Sequence edits to a nanobody against a putative addiction module antidote protein

The target was a putative addiction module antidote protein from Bdellovibrionales, possibly a single domain of it.

Target sequence: MAKGAEFKKYLSNKLLDPKFAAEYIVSAIEENDSDFLNQALGDVVKAHGIADLAEETGIARQAIYAMTSKKGNPTLQNINKILNAIGLEITIKAKKSAS

Starting nanobody (the binder), numbered sequentially along the chain: QVQLQESGGGLVQAGGSLRLSCAASGSTGPLFVMGWYRQAPGKQRELVAAILRNGSPDYANSVKGRFTISRDNAANTVYLQMNSLKPEDTAVYYCNVLEPSSSFGGDSYWGQGTQVTVSS

The predicted pose of the binder on its target:
Amino acid sequence: MAKGAEFKKYLSNKLLDPKFAAEYIVSAIEENDSDFLNQALGDVVKAHGIADLAEETGIARQAIYAMTSKKGNPTLQNINKILNAIGLEITIKAKKSAS
Amino acid sequence: QVQLQESGGGLVQAGGSLRLSCAASGSTGPLFVMGWYRQAPGKQRELVAAILRNGSPDYANSVKGRFTISRDNAANTVYLQMNSLKPEDTAVYYCNVLEPSSSFGGDSYWGQGTQVTVSS
């Protein structure tokens, strides 16, 4: 078995849980690093199945591949459709002021 | 390439504690997931704990309540505090880190392992 296979099997199972998938995506939203977000979204999409997500969202499979790649630049609409299909939603909160 | 330096293993009596550390160097960017695996003689390597960049942990059932994983992102270091150790925890413990890439789950790197031996 190739080195690292144990972690990839673990990750593919854990990302099916919406709470863990949300934490995985949020943990990738570190300041100034969109490559983490694209990686995390791509991992979640691959764990759920690109063919199934394409059917549910109406987004072409090739578009899902492209938007979740390292160089991807997905539209907010498509991100929202994919997240809703896997049981997640985007919310916006005001940042806390320093007091 | 990412290089991992593990420390903190050793021999301890049952009920005792150990703290493992793993410092990562040579990464081209921030590390995403960090964790610990272990392999006992004659057994397959198994996950002990993993921790996301924001500090959110995940544990194997066999160690919940006894082990605590943490990370210092500024130092690129992951820790495993092991309390209430049992002879069943005897194993080589491996540090594992993931660097983002085009591959599912990124590129993984592994330490050489540190022996933990728990005597009764």

All structures and outcomes described here are computed predictions, and none was tested in the laboratory.

Step 1. The edit F to H at position 104, in the binder's CDR3, left predicted binding essentially unchanged. The phenylalanine had rested against target K8, L11, S12, D43 and K46. Histidine instead touched target G42, K46 and Y65 and hydrogen-bonded to T68. The new contacts may have offset those lost, and the starting design remained the parent sequence.

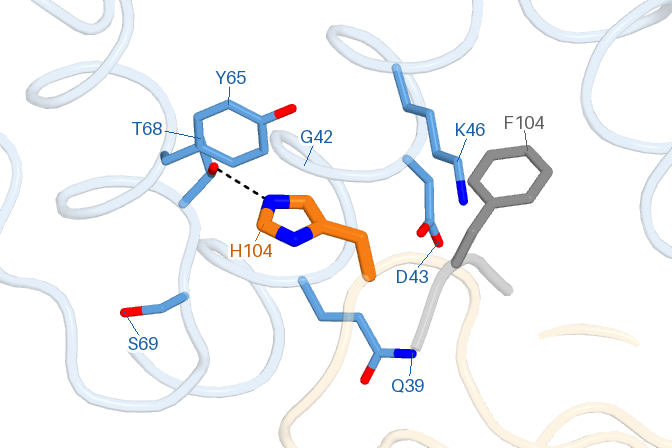
F to H at position 104 near target D43, K46, Y65 and T68, with the old side chain in gray, the new one in orange and target residues in blue. Here and below, any dashes link polar atoms that lie close in one sampled model; some don't hold up in repeat predictions, and the text doesn't count them.

Step 2. With L to F at position 52, in CDR2, the design ranked worse. Leucine had fitted against F20, E23, Y24 and S27 on a target helix. Phenylalanine reached the same residues except S27, which suggested that a flat, rigid ring suited this surface less well than a compact branched chain. Leucine was kept.

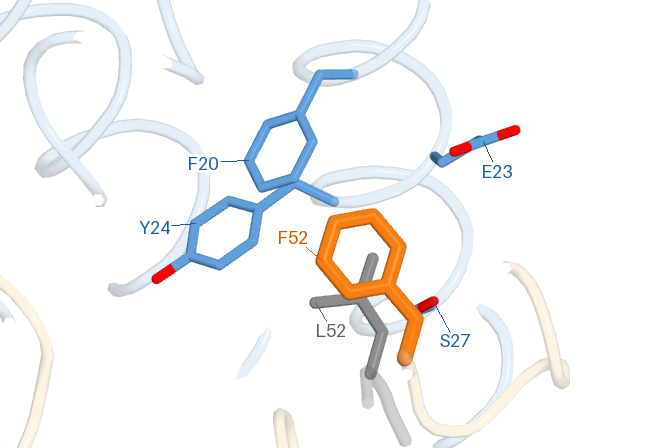
L to F at position 52, beside target F20, E23, Y24 and S27.

Step 3. Combining P to Y at position 30, in CDR1, with L to Y at position 52 was predicted to impair binding severely. In the parent sequence, P30 lay against target F36 and L52 against the patch around target F20 and Y24. The variant could not be placed reliably on the target, so its contacts offered no explanation, and neither edit could be singled out. Both were discarded.

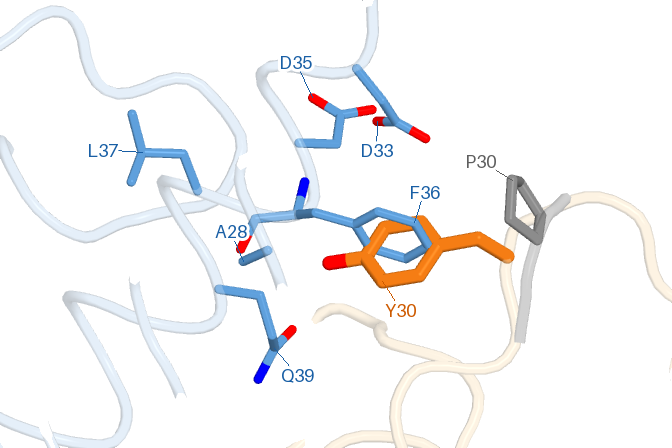
P to Y at position 30, with the variant laid onto the earlier design's pose near target D33, D35 and F36.

Step 4. The edit L to R at position 52 ranked worse and was dropped. Arginine still touched target F20 and formed a salt bridge with E23, but it gave up Y24 and S27. The binder also shifted, separating its P100 from target F36 and its S101 backbone from target Q39. Pairing with the nearby acid apparently did not make up for the loss of leucine's nonpolar fit.

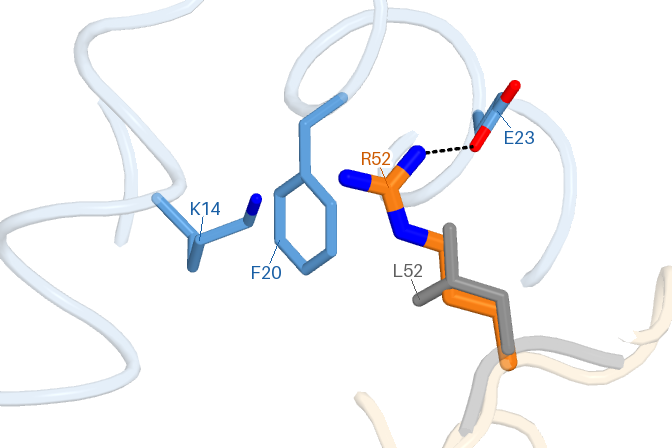
L to R at position 52, with the old binder laid onto the new pose near target K14, F20 and E23.

Step 5. Together, P to G at position 30 and L to K at position 52 ranked far worse, and neither was retained. No dependable arrangement of the complex emerged. Glycine removed the ring that had met target F36, while lysine brought a charge to the site beside target F20 and Y24. Either could have been costly, but their effects were not separable.

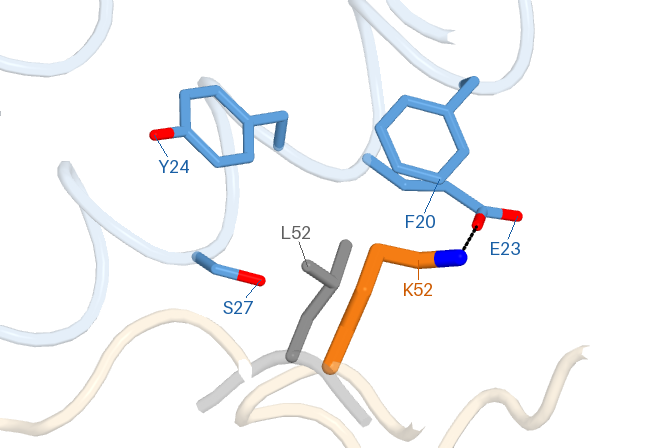
L to K at position 52, with target F20, E23, Y24 and S27.

Step 6. The pair F to K at position 32, in CDR1, and S to T at position 56, in CDR2, was predicted to improve binding. The binder's F32 had contacted target Y24, A28 and A40, whereas lysine ran alongside target F36 and formed a salt bridge with D43. Serine had lacked a consistent partner, but threonine leaned against target E23 and hydrogen-bonded to it. Both new side chains thus offered a polar group to a target acid, although this step could not divide the credit. The variant became the parent sequence.

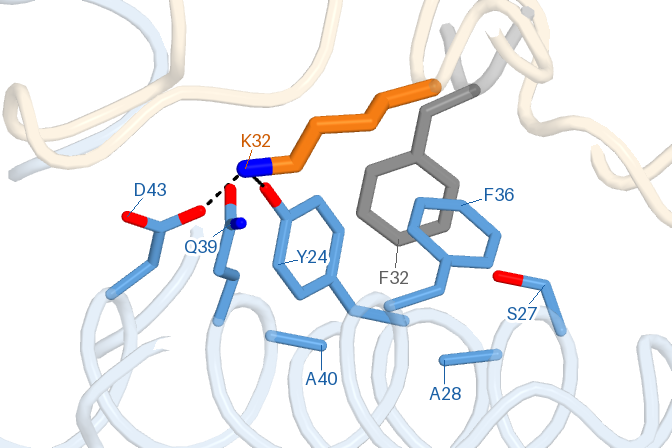
F to K at position 32, among target Y24, A28, F36, A40 and D43.

Step 7. Changing R to K at position 53 and D to F at position 58, both in CDR2, gave a design that ranked worse. Lysine preserved the contact with target F36 and moved the salt bridge from target E31 to E30. Phenylalanine touched target F20 but forfeited the aspartate's hydrogen bond to target Y10 and salt bridge with K14. Losing those polar bonds was a plausible cause, though the lysine may have contributed. The parent sequence stood.

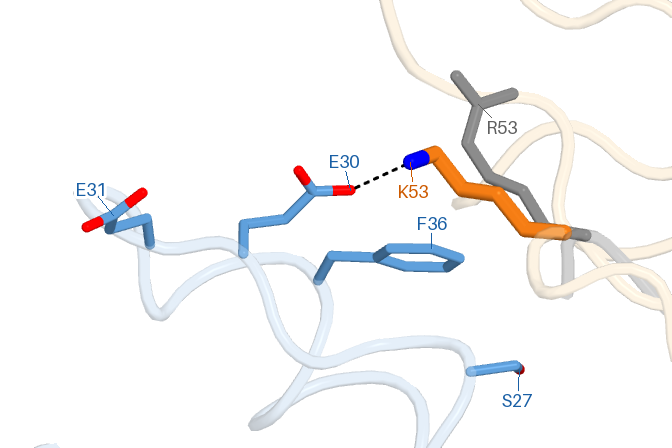
R to K at position 53, near target E30, E31 and F36.

Step 8. A large drop in rank followed P to H at position 30 with D to Y at position 58, and both were rejected. Histidine retained target F36 and also reached E31. Tyrosine lay against target Y10 and K14 without reproducing the aspartate's hydrogen bond or salt bridge, and the binder's A50, L52 and R53 each lost contact with an aromatic target residue. Merely covering Y10 and K14 seemed insufficient, although the histidine's share was unknown.

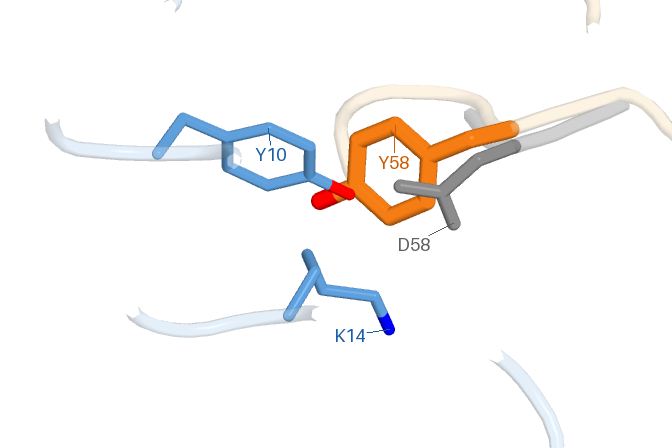
D to Y at position 58, facing target Y10 and K14.

Step 9. The CDR2 edits A to T at position 50 and N to Y at position 54 were predicted to impair binding. Alanine had touched target F7 and Y10; threonine hydrogen-bonded to Y10 but no longer reached F7. Tyrosine exchanged the asparagine's hydrogen bond to target E23 for a backbone hydrogen bond to S27 and contact with E30, while the binder's R53 left target F36. The larger side chains may have disturbed the seating of the loop, and neither was carried forward.

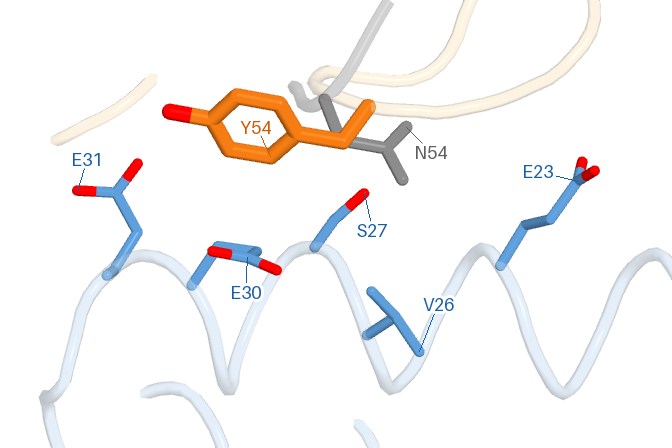
N to Y at position 54, along target E23, S27 and E30.

Step 10. On its own, D to G at position 58 ranked far worse. Glycine only grazed target Y10, with no side chain to hydrogen-bond to it or pair with K14, and the binder's R53 again lost target F36. This edit isolated position 58 and, consistent with the aromatic replacements, pointed to the carboxylate as an important anchor. Aspartate stayed in the parent sequence.

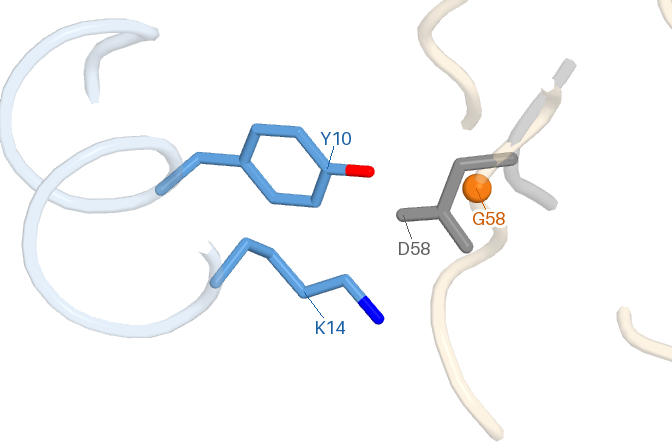
D to G at position 58, opposite target Y10 and K14.

Step 11. The reversal T to S at position 56 was predicted to impair binding, so threonine was retained. Both residues touched target E23 and hydrogen-bonded to it, and the contacts therefore did not explain the difference. Threonine's methyl group may have filled space or steadied the hydroxyl. The result supported a contribution from T56 to the gain in step 6.

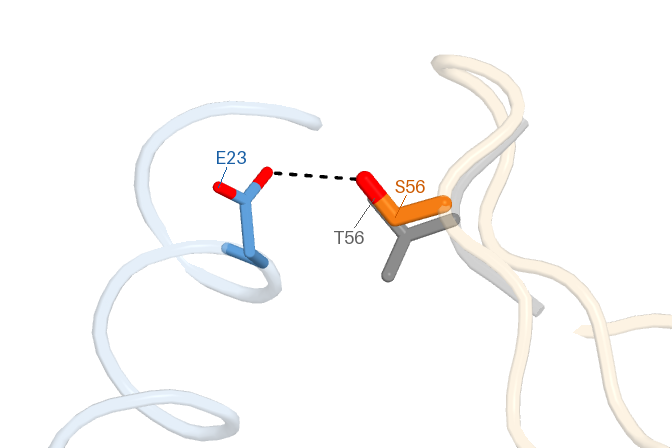
T to S at position 56, next to target E23.

Step 12. With N to R at position 54 and D to F at position 58, the design ranked far worse and was set aside. Arginine lost the hydrogen bond to target E23 but stretched past V26 and S27 to form a salt bridge with E30. Phenylalanine again met target F20 in place of Y10 and K14, and the binder's A50 lost target F7 and Y10. The new salt bridge did not rescue a design lacking D58, and whether arginine itself helped or harmed remained unresolved.

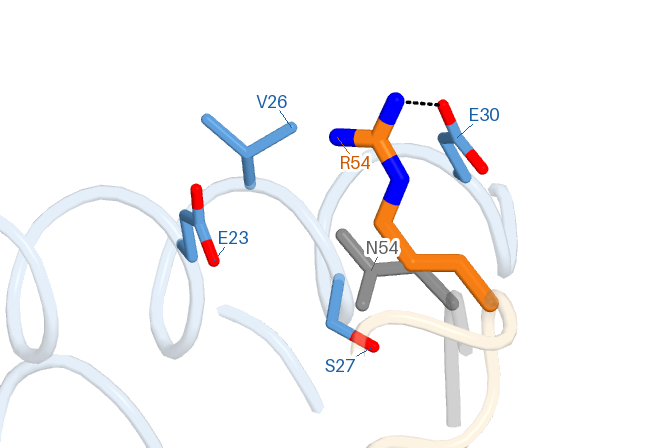
N to R at position 54, alongside target E23, V26, S27 and E30.

Step 13. The single edit G to L at position 105, in CDR3, ranked better. Glycine had contributed only a backbone hydrogen bond to target D43. Leucine preserved it while settling against target K8, L11, S12 and D43. The binder also gained a backbone hydrogen bond from G106 to target K8 and a salt bridge from R45 to target E6, although its S101 lost the bond to target Q39. Filling vacant space between target helices with a nonpolar side chain probably accounted for the gain. This design became the parent sequence.

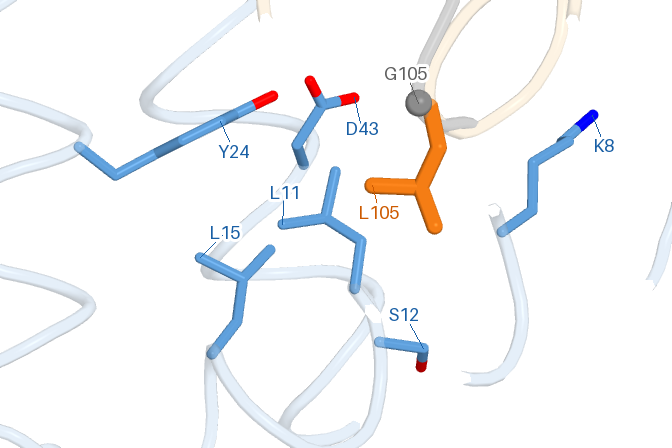
G to L at position 105, among target K8, L11, S12 and D43.

Step 14. The edits K to S at position 32 and S to N at position 108, the latter in CDR3, made no appreciable difference to the rank. Serine at position 32 surrendered the contact with target F36 and the salt bridge with D43, while asparagine kept target G4 and added F7. Either the lysine was dispensable in this background or the asparagine compensated for it. The parent sequence was unchanged.

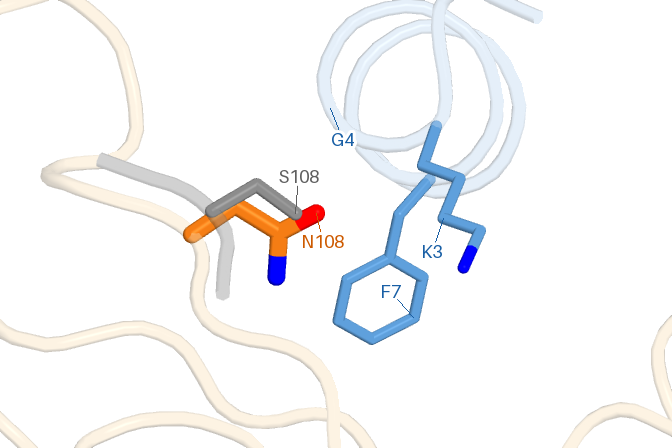
S to N at position 108, near target K3, G4 and F7.

Step 15. Pairing K to N at position 32 with F to E at position 104 was predicted to impair binding. Asparagine hydrogen-bonded to target Y24 but lost F36 and D43. Glutamate formed a salt bridge with target K8 and a backbone hydrogen bond to K46, giving up the ring's contacts with S12, D43 and A47. Reduced nonpolar contact, or an added negative charge near target D43, could have been responsible. Neither edit was isolated, and neither was kept.

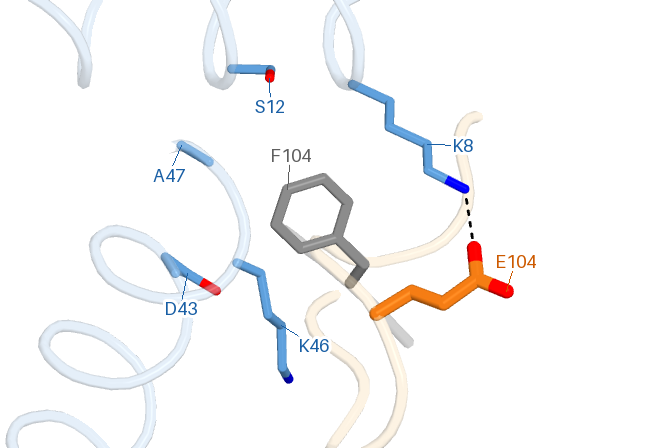
F to E at position 104, near target K8, D43 and K46.

Step 16. After P to A at position 57, in CDR2, the design ranked level with the parent sequence. Neither residue engaged the target consistently, and the loop appeared not to depend on proline's rigidity. With no gain, proline remained.

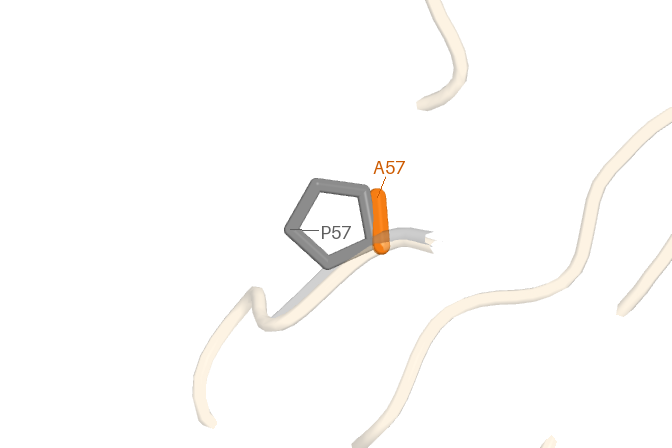
P to A at position 57, with no target residue close enough to be drawn.

Step 17. The edit F to Y at position 104 had little effect on predicted binding and was not adopted. Tyrosine maintained the backbone hydrogen bond to target K8 and the contacts with D43 and K46, and it hydrogen-bonded to target S12 and the backbone of A47. These bonds may simply have replaced ones that the same groups would otherwise make with water.

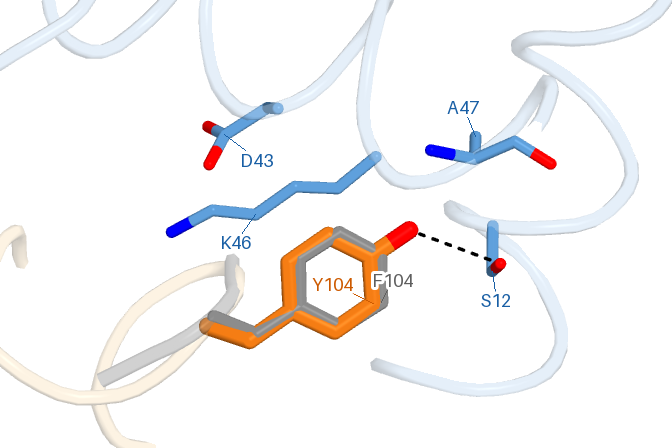
F to Y at position 104, beside target S12, D43, K46 and A47.

Step 18. The CDR3 edits P to A at position 100 and S to A at position 108 were together predicted to improve binding. Each alanine kept its predecessor's partner, target F36 and G4 respectively. The binder's S101 regained its backbone hydrogen bond to target Q39, while its A50 lost target F7 and its F104 lost target S12. Removing proline may have let the loop settle more favorably, but neither edit was tried alone. Both entered the parent sequence.

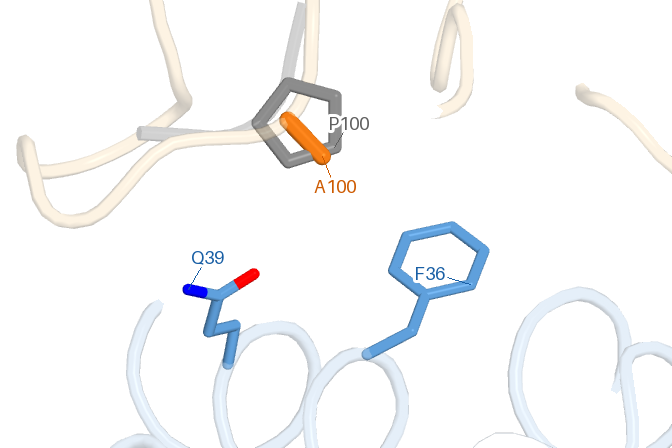
P to A at position 100, near target F36 and Q39.

Step 19. With P to F at position 30 and F to L at position 104, the rank stayed about the same. Phenylalanine at position 30 extended from target F36 to E31 and D33. Leucine at position 104 retained only target K46, and the binder's L105 lost target S12. A gain at one site may have balanced a loss at the other, and the parent sequence was kept.

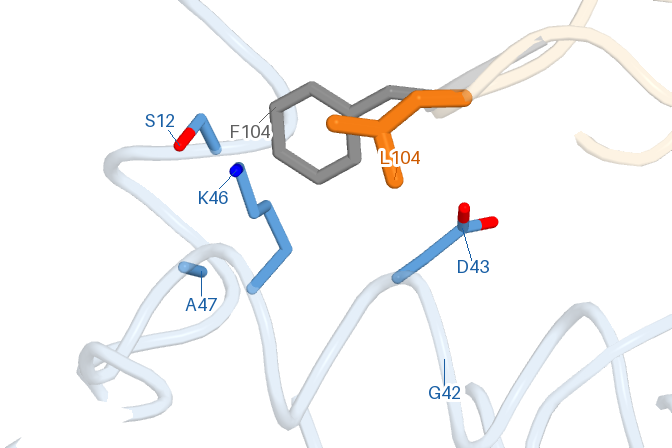
F to L at position 104, near target D43, K46 and A47.

The best design overall came from step 18 and ranked far better than the start. It carried F to K at position 32, S to T at position 56, P to A at position 100, G to L at position 105 and S to A at position 108, and its interface was predicted with confidence.

Final binder sequence: QVQLQESGGGLVQAGGSLRLSCAASGSTGPLKVMGWYRQAPGKQRELVAAILRNGTPDYANSVKGRFTISRDNAANTVYLQMNSLKPEDTAVYYCNVLEASSSFLGDAYWGQGTQVTVSS

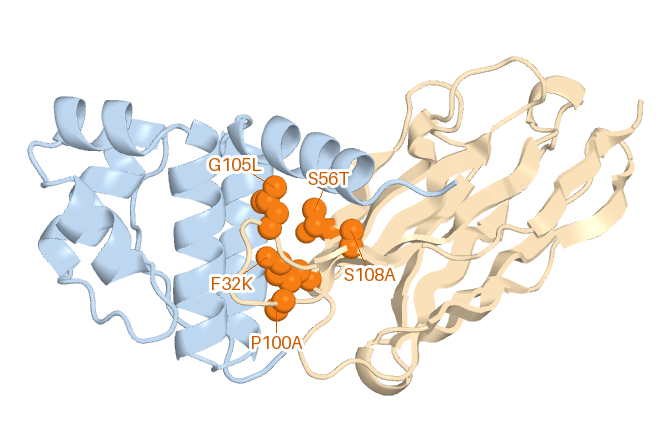
The whole final complex, with the target in pale blue, the binder in pale orange and side chains that differ from the start as orange spheres.

The predictions favored a binder that combined well-fitted nonpolar side chains with specific polar partners. The clearest preferences were aspartate at binder position 58 for target Y10 and K14, leucine at 52 for target F20 and Y24, threonine at 56 for target E23, and leucine at 105 for the space beside target K8, L11 and S12. In the final model, the binder's V33, Y37 and L98 also covered target F7, while its P30, K32, R53 and A100 surrounded target F36. Alanines at positions 100 and 108 were favored as a pair, and the need for lysine at 32 remained uncertain.

Binder position 57 tolerated alanine, and position 104 accepted histidine or tyrosine, all without benefit. The predictions argued against removing the carboxylate at 58, placing aromatic or positively charged residues at 52, and enlarging 50 and 54 together. An added hydrogen bond or salt bridge did not by itself ensure better predicted binding, especially when it came at the expense of an existing fit.